# A nanobody against an SH3b domain-containing protein

The target is an SH3b domain-containing protein from Paracoccaceae, and the sequence used may be one domain of it. The site is a largely hydrophobic patch of strands flanked by loops with charged residues. All structures and outcomes here come from model predictions, and none has been measured.

Target sequence: MRPHFAALLALMIATGCSAGSGAVVKGAGPDDLLKLREGPGLDRKIIIGLPDGTRLTRQNCVTTNGKVWCKVFLTDKPGVSGYVSADYLAHR

Starting nanobody: QVQLVESGGGLVQPGRSLRLSCAASGYTISDDVLAWYRQAPGKQRELVASILTPDIILYADSVKGRFTISRDNGKNTVYLQMNSLKPEDTAVYYCNVGVGKYWGQGTQVTVSS

Co-folded model of the target and the binder:
């Protein structure tokens, strides 16, 4: 019994698909992975490279020096998080 | 004069295992992201696995559960244990340090009956 909404309740409704933040890496290329960094900016330390097709959950984005950087975590491994350039994110 | 030297490739039957090693000289890898890529004939090179720490490891979906990347900073070396090999794993495997900074020359892995 999974109510639709039946209730403020609980159900709730974890509509939780907060997946409205779903994203995927696109356009980084085979040798030049999208860099996941500790903070927004090209001068920030690289945590790991993400290949095209990597599924991410996007959180907040900030603009730094005219470039948009988004905080993300790997959808399949949420403990891995950091910042990526929004230029390489597509909606899932 | 940074040098990355891969070893452990070869010809094996499907279902068998190989262990690749990549030893670095002229550069200390202990703080870098390490990775294995592969390139099959006629295809783009693809990431197979990468590791920064034991808690930050990524695998391509096609190898999850079969391949394991590891590092030994004391030997300045990264490894790829490849189990349950399939013909689709046939490729030249390349070691990489620093997200594209240094590349090895590659070692051939061929999985064939």
């Amino acid at each position: 019994m999974r109510p639709h909404f039946a209730a403020l309740l609980a159900l709730m409704i974890a509509t939780g698909c907060s997946a409205g933040s779903g994203a995927v890496v696109k356009g980084a290329g085979p040798d030049d992975l999208l860099k996941l960094r500790e903070g927004p900016g090209l001068d920030r330390k690289i945590i790991i490279g993400l290949p095209d097709g990597t599924r991410l959950t996007r959180q907040n984005c900030v603009t730094t020096n005219g470039k948009v950087w988004c905080k993300v975590f790997l959808t399949d491994k949420p403990g891995v998080s950091g910042y990526v350039s929004a230029d390489y994110l597509a909606h899932r | 004069q940074v040098q990355l030297v891969e070893s452990g490739g070869g010809l094996v039957q499907p279902g068998r295992s190989l262990r690749l090693s990549c030893a670095a000289s002229g550069y200390t890898i202990s703080d870098d992201v390490l990775a294995w890529y592969r390139q099959a004939p006629g295809k783009q090179r693809e990431l197979v696995a990468s590791i920064l720490t034991p808690d930050i490891i990524l695998y391509a979906d096609s190898v999850k559960g079969r391949f394991t990347i590891s590092r030994d900073n004391g030997k300045n070396t990264v490894y790829l244990q490849m189990n349950s090999l399939k013909p689709e794993d046939t490729a030249v495997y390349y070691c990489n340090v620093g997200v594209g900074k240094y590349w090895g020359q590659g070692t051939q892995v061929t999985v064939s009956s």

Numbering is sequential along each chain, without an antibody scheme. At the start, the binder's CDR1 and CDR2 rest mainly on target Ile47 and Ile48, its framework meets the Pro30 to Leu33 loop, and CDR3 touches Lys35. Each variant is built on and compared with the template, the best design so far. Changed residues always belong to the binder.

## The hydrophobic strand and the Asp31 loop

The first variant changes Val33 to Lys, Leu52 to Phe and Leu58 to Thr. In the template, Val33 lies against target Ile48, Leu52 against Ile47, and Leu58 against Ile48 and Leu74. Predicted binding is much weaker, and the model cannot place the binder reliably. A charge beside Ile48 may be costly, but the three effects cannot be separated.

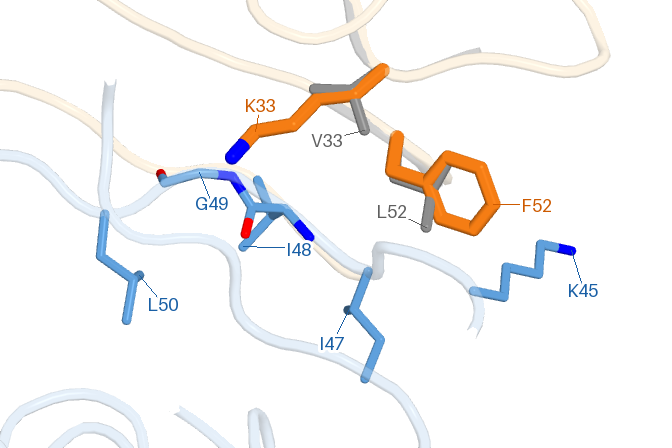
Leu52 to Phe and Val33 to Lys, laid onto the template's pose near target Ile47 and Ile48, with old side chains gray, new ones orange and target residues blue. The close-ups each come from a single predicted structure, whose polar contacts are dashed; the text counts only contacts that most of the models share.

Next come Val33 to Thr, Asp55 to Glu and Leu58 to Gly. Val33 and Leu58 both cover target Ile48, while Asp55 only grazes Lys77 and Val80. The set is predicted to diminish binding sharply, leaving no dependable pose. Loss of nonpolar surface over Ile48 and Leu74 is a plausible cause.

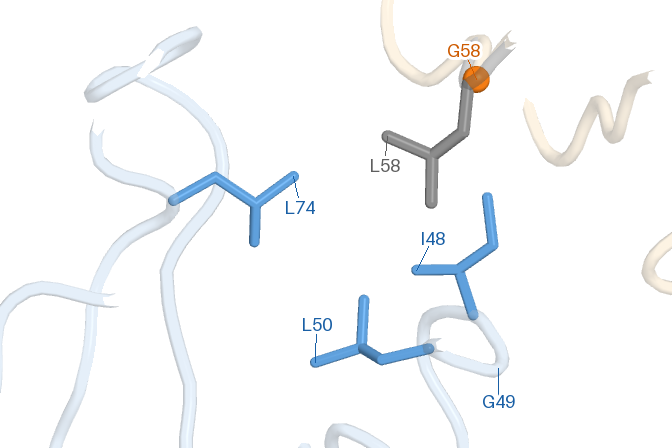
Leu58 to Gly, laid onto the template's pose near target Ile48 and Leu74.

Gly100 to Arg alters a CDR3 residue that has no steady contact with the target. Predicted binding is far weaker. The binder's placement is uncertain, so no contacts explain the loss.

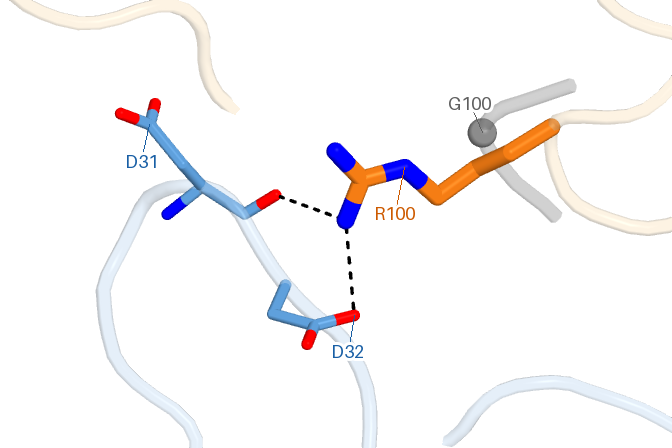
Gly100 to Arg, with target Asp31 and Asp32.

Another variant combines Gly100 to Arg with Leu52 to Arg and Leu58 to Trp, replacing the leucines on target Ile47 and on Ile48 and Leu74. Predicted binding is stronger, and this becomes the template. Arg52 still lies on Ile47 and hydrogen-bonds to the backbone of Ile46 and Ile47, despite the like charge of nearby target Lys45. Trp58 covers Pro51 and Leu74. Arg100 rests along target Asp31, Asp32 and Leu33 and hydrogen-bonds to the Asp31 backbone.

Elsewhere, binder Lys64 gains a salt bridge to target Asp76, binder Asp61 comes close to that same acid, and binder Ile57 loses a backbone hydrogen bond to Lys77. Since Arg100 alone did poorly, its usefulness probably depends on one or both CDR2 changes.

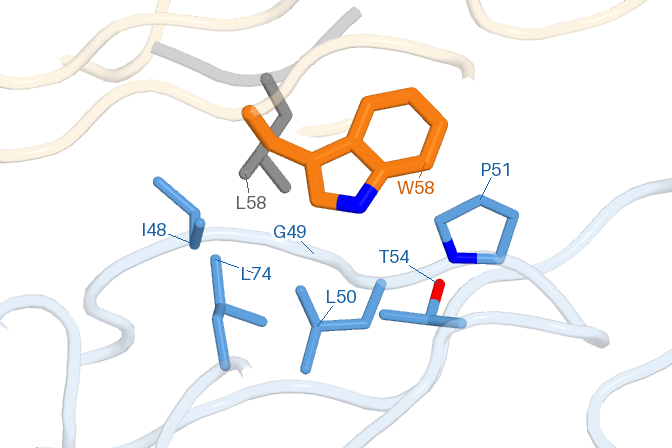
Leu58 to Trp, with target Ile48, Pro51, Thr54 and Leu74.

Asp31 to Phe, Val99 to Ile and Arg100 to Leu are then applied together. Binder Asp31 forms a salt bridge with target Lys45, Val99 skims Leu33, Lys35 and Ile46, and Arg100 holds the target's Asp31 loop. Predicted binding is much weaker, with no reliable pose. Hydrocarbon side chains cannot reproduce the polar contacts of Asp31 and Arg100, which may account for this.

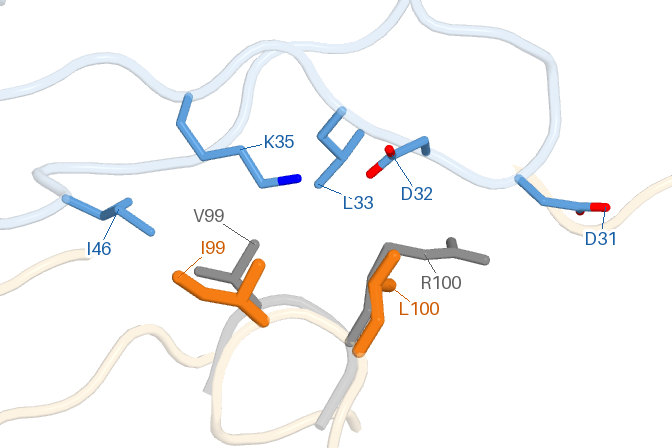
Arg100 to Leu and Val99 to Ile, laid onto the template's pose near target Asp31, Leu33, Lys35 and Ile46.

The following variant has Val33 to Ile beside target Ile48, Arg52 to Tyr at the Ile46 and Ile47 backbone, and Arg100 to Gly at the Asp31 loop. It is predicted to diminish binding greatly, and the binder docks differently. Ile33 touches Ile48 and Val80, Tyr52 moves to Leu74, Lys77 and Val80, and Gly100 has no steady partner. The arginines' backbone hydrogen bonds may have helped fix the template's orientation.

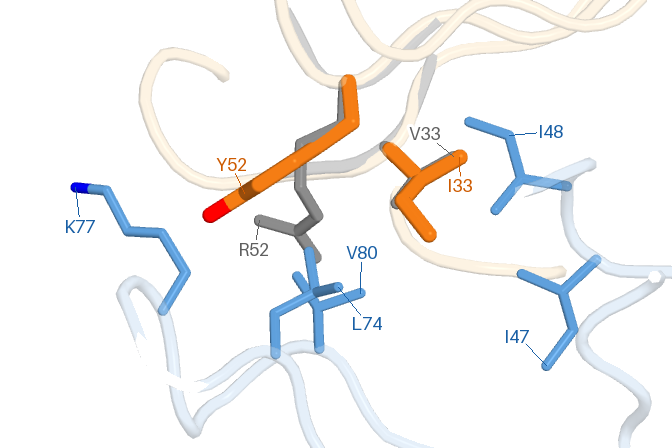
Arg52 to Tyr and Val33 to Ile, with the old binder laid onto the new pose, near target Ile48, Leu74, Lys77 and Val80.

Arg100 to Gly alone removes the side chain lying along target Asp31 to Leu33. Predicted binding is far weaker. Glycine makes no lasting contact, which suggests that this template relies on arginine's reach and hydrogen bonding at the acidic loop.

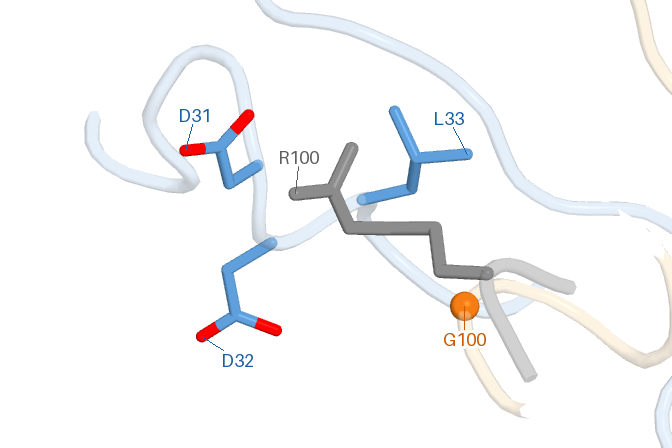
Arg100 to Gly, with target Asp31, Asp32 and Leu33.

## The Lys45 and Lys77 flanks

Asp31 to Arg, Arg52 to Lys and Ile57 to Gly affect, respectively, the salt bridge to target Lys45, the bonds to the Ile46 and Ile47 backbone, and light contact with Leu74, Lys77 and Val80. Together they are predicted to diminish binding severely, and no trustworthy pose emerges. Arg31 could repel Lys45 and glycine could loosen CDR2, though neither is tested alone.

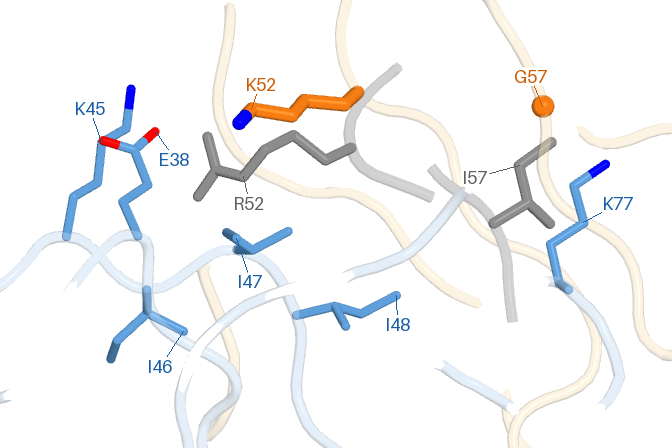
Arg52 to Lys and Ile57 to Gly, with target Lys45, Ile46, Ile47 and Lys77.

Asp55 to Val changes a residue at the fringe of target Lys77 and Val80. Predicted binding is much weaker. Valine touches those residues just as lightly, and binder Arg100 loses contact with Leu33. The contacts do not explain so large a drop.

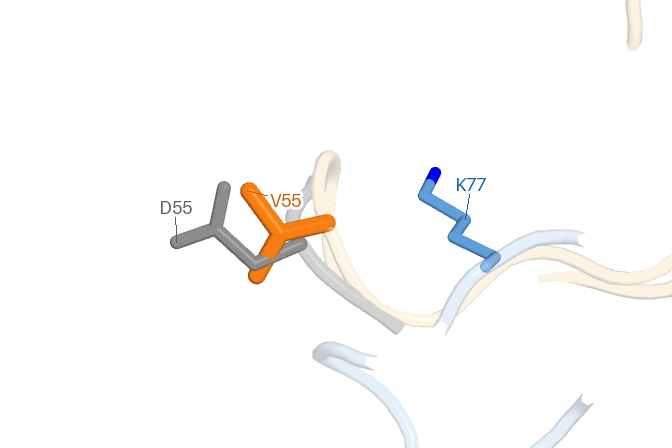
Asp55 to Val, with target Lys77.

## CDR3 and the strand surface

Ile57 to Tyr, Trp58 to Val and Arg100 to Phe come as a set. Ile57 is peripheral, whereas Trp58 covers target Pro51 and Leu74 and Arg100 engages the Asp31 loop. Predicted binding is far weaker, and the binder has no settled position. Valine probably covers too little surface, and the phenyl ring cannot replace arginine's hydrogen bond.

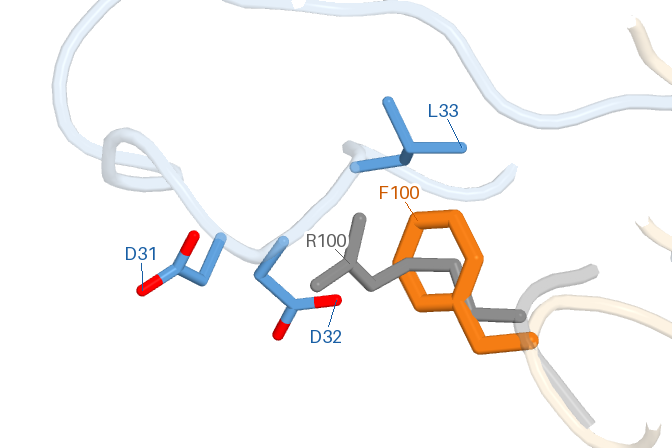
Arg100 to Phe, laid onto the template's pose near target Asp31, Asp32 and Leu33.

Val99 to Leu lengthens a side chain that only brushes target Leu33, Lys35 and Ile46. This single change is predicted to boost binding greatly and is carried forward. Leu99 packs against Ile46, although Arg100 gives up contact with Asp32 and Leu33. Leucine branches one carbon farther out than valine, which probably lets it reach this hydrophobic partner.

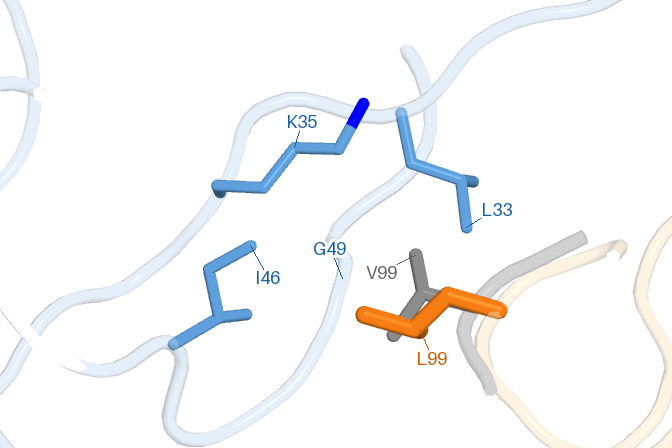
Val99 to Leu, with target Leu33, Lys35 and Ile46.

The next variant contains Val33 to Ile, Asp55 to Phe and Ile57 to Thr. Val33 sits on target Ile48, and the other two make marginal contact around Lys77 and Val80. Predicted binding is stronger, and all three enter the template. Ile33 stays on Ile48, while Phe55 and Thr57 remain marginal. Isoleucine may fill the space better, but the contacts show no clear cause and no change can be credited alone. Position 55 evidently need not be acidic in this setting.

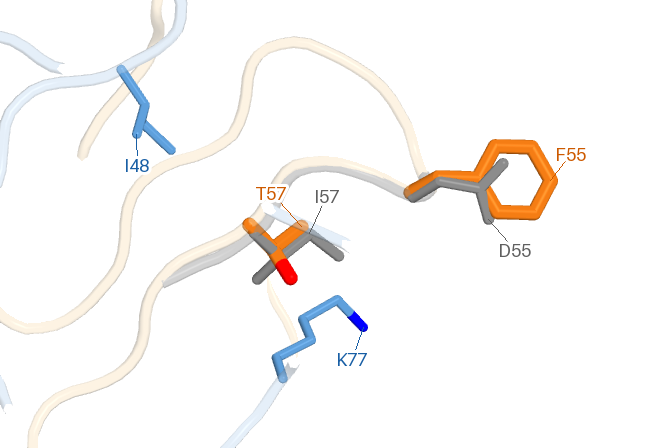
Ile57 to Thr and Asp55 to Phe, with target Ile48 and Lys77.

## CDR2 and its neighbors

Arg52 to Tyr, Trp58 to Phe and Arg100 to Gly follow. In this template, Arg52 bonds to the target's Ile46 and Ile47 backbone, Trp58 covers Leu50, Pro51 and Leu74 and hydrogen-bonds to Thr54, and Arg100 has a salt bridge and backbone hydrogen bond with Asp31. Predicted binding is much weaker, in a different pose. Tyr52 lands on Leu74 and Lys77, Phe58 on Lys35, Ile46 and Ile48, and Gly100 on nothing steady. The lost polar contacts probably helped keep the binder in register.

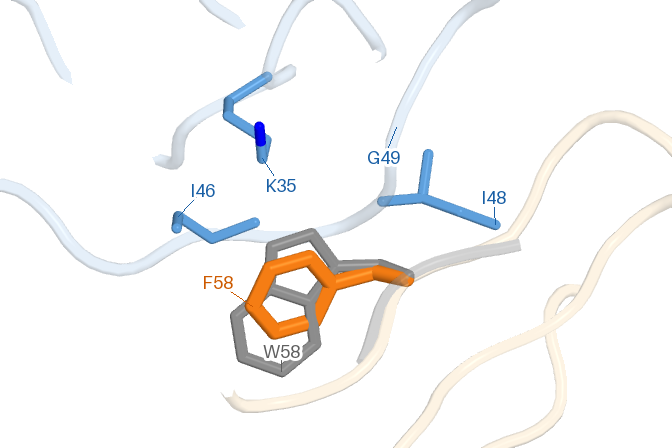
Trp58 to Phe, with the old binder laid onto the new pose, near target Lys35, Ile46 and Ile48.

Ile51 to Phe, Arg52 to Ile and Arg100 to Lys replace a faint contact with target Ile48, the backbone bonds at Ile46 and Ile47, and the hold on Asp31. The combination is predicted to diminish binding steeply, with no credible pose. Isoleucine's side chain cannot hydrogen-bond, and keeping a positive charge at 100 does not suffice in this combination.

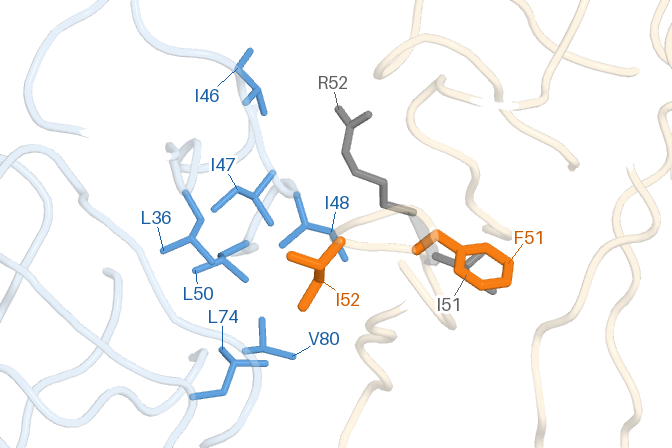
Arg52 to Ile and Ile51 to Phe, laid onto the template's pose near target Ile46, Ile47 and Ile48.

Arg100 to Ile, on its own, replaces the partner of target Asp31. Predicted binding is far weaker and the placement is uncertain. As with glycine, the likely cause is the loss of arginine's polar contacts, for which hydrophobic bulk seems no substitute.

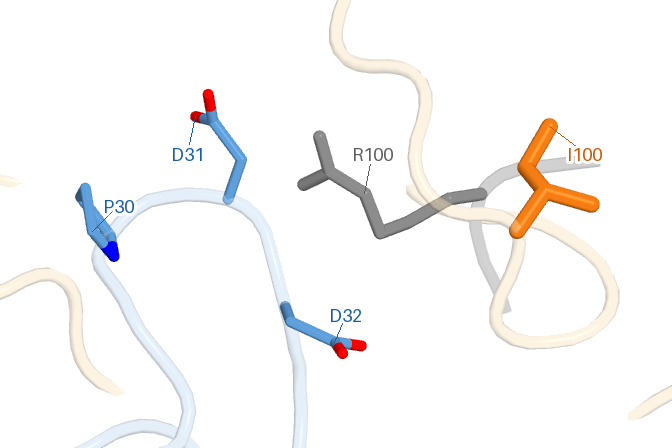
Arg100 to Ile, with target Pro30, Asp31 and Asp32.

Ile33 to Tyr, Trp58 to Gly and Arg100 to Ser alter the contacts with target Ile48, the Pro51 and Leu74 patch, and Asp31. Predicted binding is much weaker, without a well-defined complex. Tyrosine may crowd Ile48, while glycine and serine are probably too small to reach the former partners.

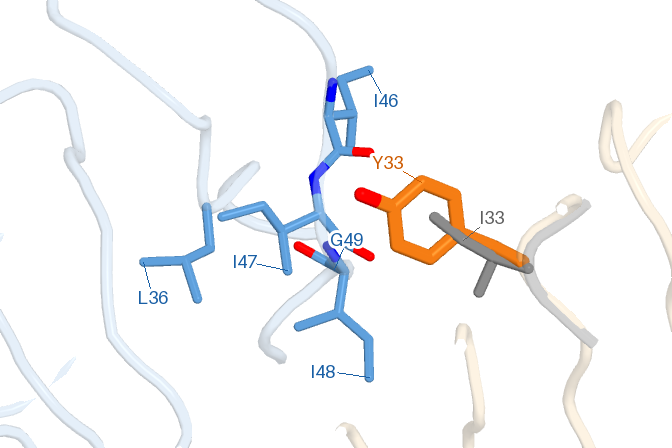
Ile33 to Tyr, laid onto the template's pose near target Ile46, Ile47 and Ile48.

Arg52 to Asn shortens the residue that lies on target Ile47, near Lys45, and bonds to the Ile46 and Ile47 backbone. Predicted binding is essentially unchanged, and the template keeps arginine. Asn52 retains a hydrogen bond to the Ile47 backbone, while binder Asp31 loses its salt bridge to Lys45. Relief of the like-charge pairing may offset the lost contacts, and the backbone bond appears to matter more than the charge.

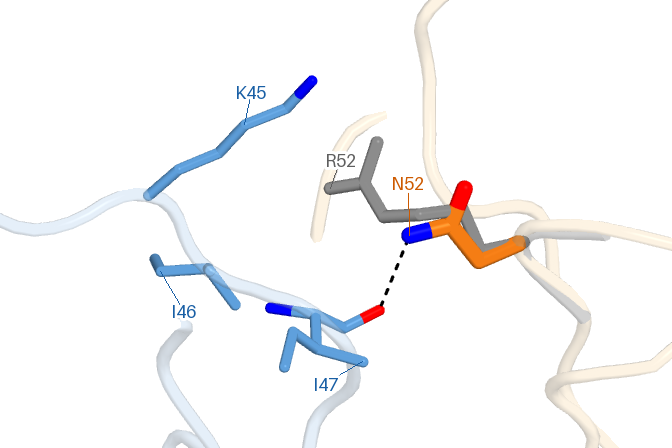
Arg52 to Asn, with target Lys45, Ile46 and Ile47.

Ser50 to Trp enlarges a small residue resting on target Ile48. It is predicted to diminish binding drastically, and no reliable pose is found. There is probably no room for an indole ring here.

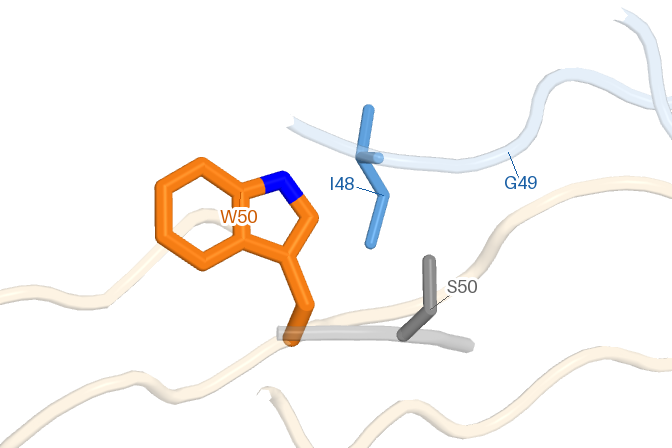
Ser50 to Trp, with target Ile48 and Gly49.

## The resulting complex

The best design carries Val33 to Ile, Leu52 to Arg, Asp55 to Phe, Ile57 to Thr, Leu58 to Trp, Val99 to Leu and Gly100 to Arg. Its predicted binding is far stronger than the starting nanobody's, and its interface is modelled with confidence.

Best design: QVQLVESGGGLVQPGRSLRLSCAASGYTISDDILAWYRQAPGKQRELVASIRTPFITWYADSVKGRFTISRDNGKNTVYLQMNSLKPEDTAVYYCNVGLRKYWGQGTQVTVSS

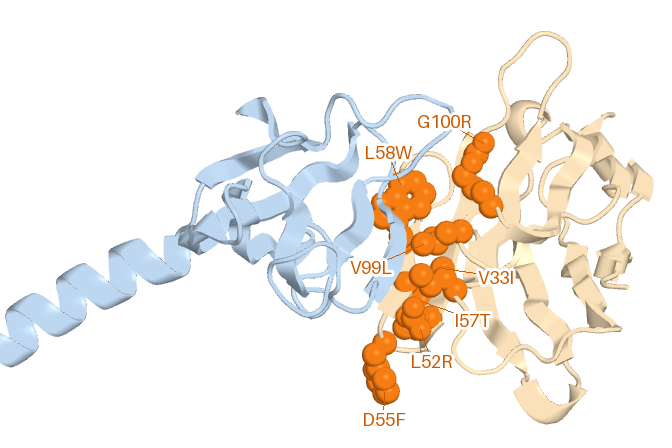
The whole final complex, with the target pale blue, the binder pale orange and side chains that differ from the start as orange spheres.

## What this target wants from a binder

The predictions favor closely fitted hydrophobic cover of the target's strands. Binder Ile33, Ile56 and a small Ser50 surround Ile48, and Leu99 reaches Ile46. Trp58 spans Leu50, Pro51 and Leu74 and bonds to Thr54, although it is never tested alone.

Around this core, they favor Arg100 against target Asp31, provided the accompanying CDR2 is in place, and a hydrogen-bond donor at 52, arginine or asparagine, for the Ile47 backbone. Salt bridges from binder Asp31, Asp61 and Lys64 to target Lys45, Arg55 and Asp76 line the rim, though the first can be lost without an evident net cost.

The predictions argue against tryptophan at 50, valine at 55 despite its slight contact, and glycine or a hydrophobic residue in place of Arg100. On the less direct evidence of combined changes, they also disfavor shrinking residue 58, placing aromatics at 52, and putting polar or bulky side chains at 33.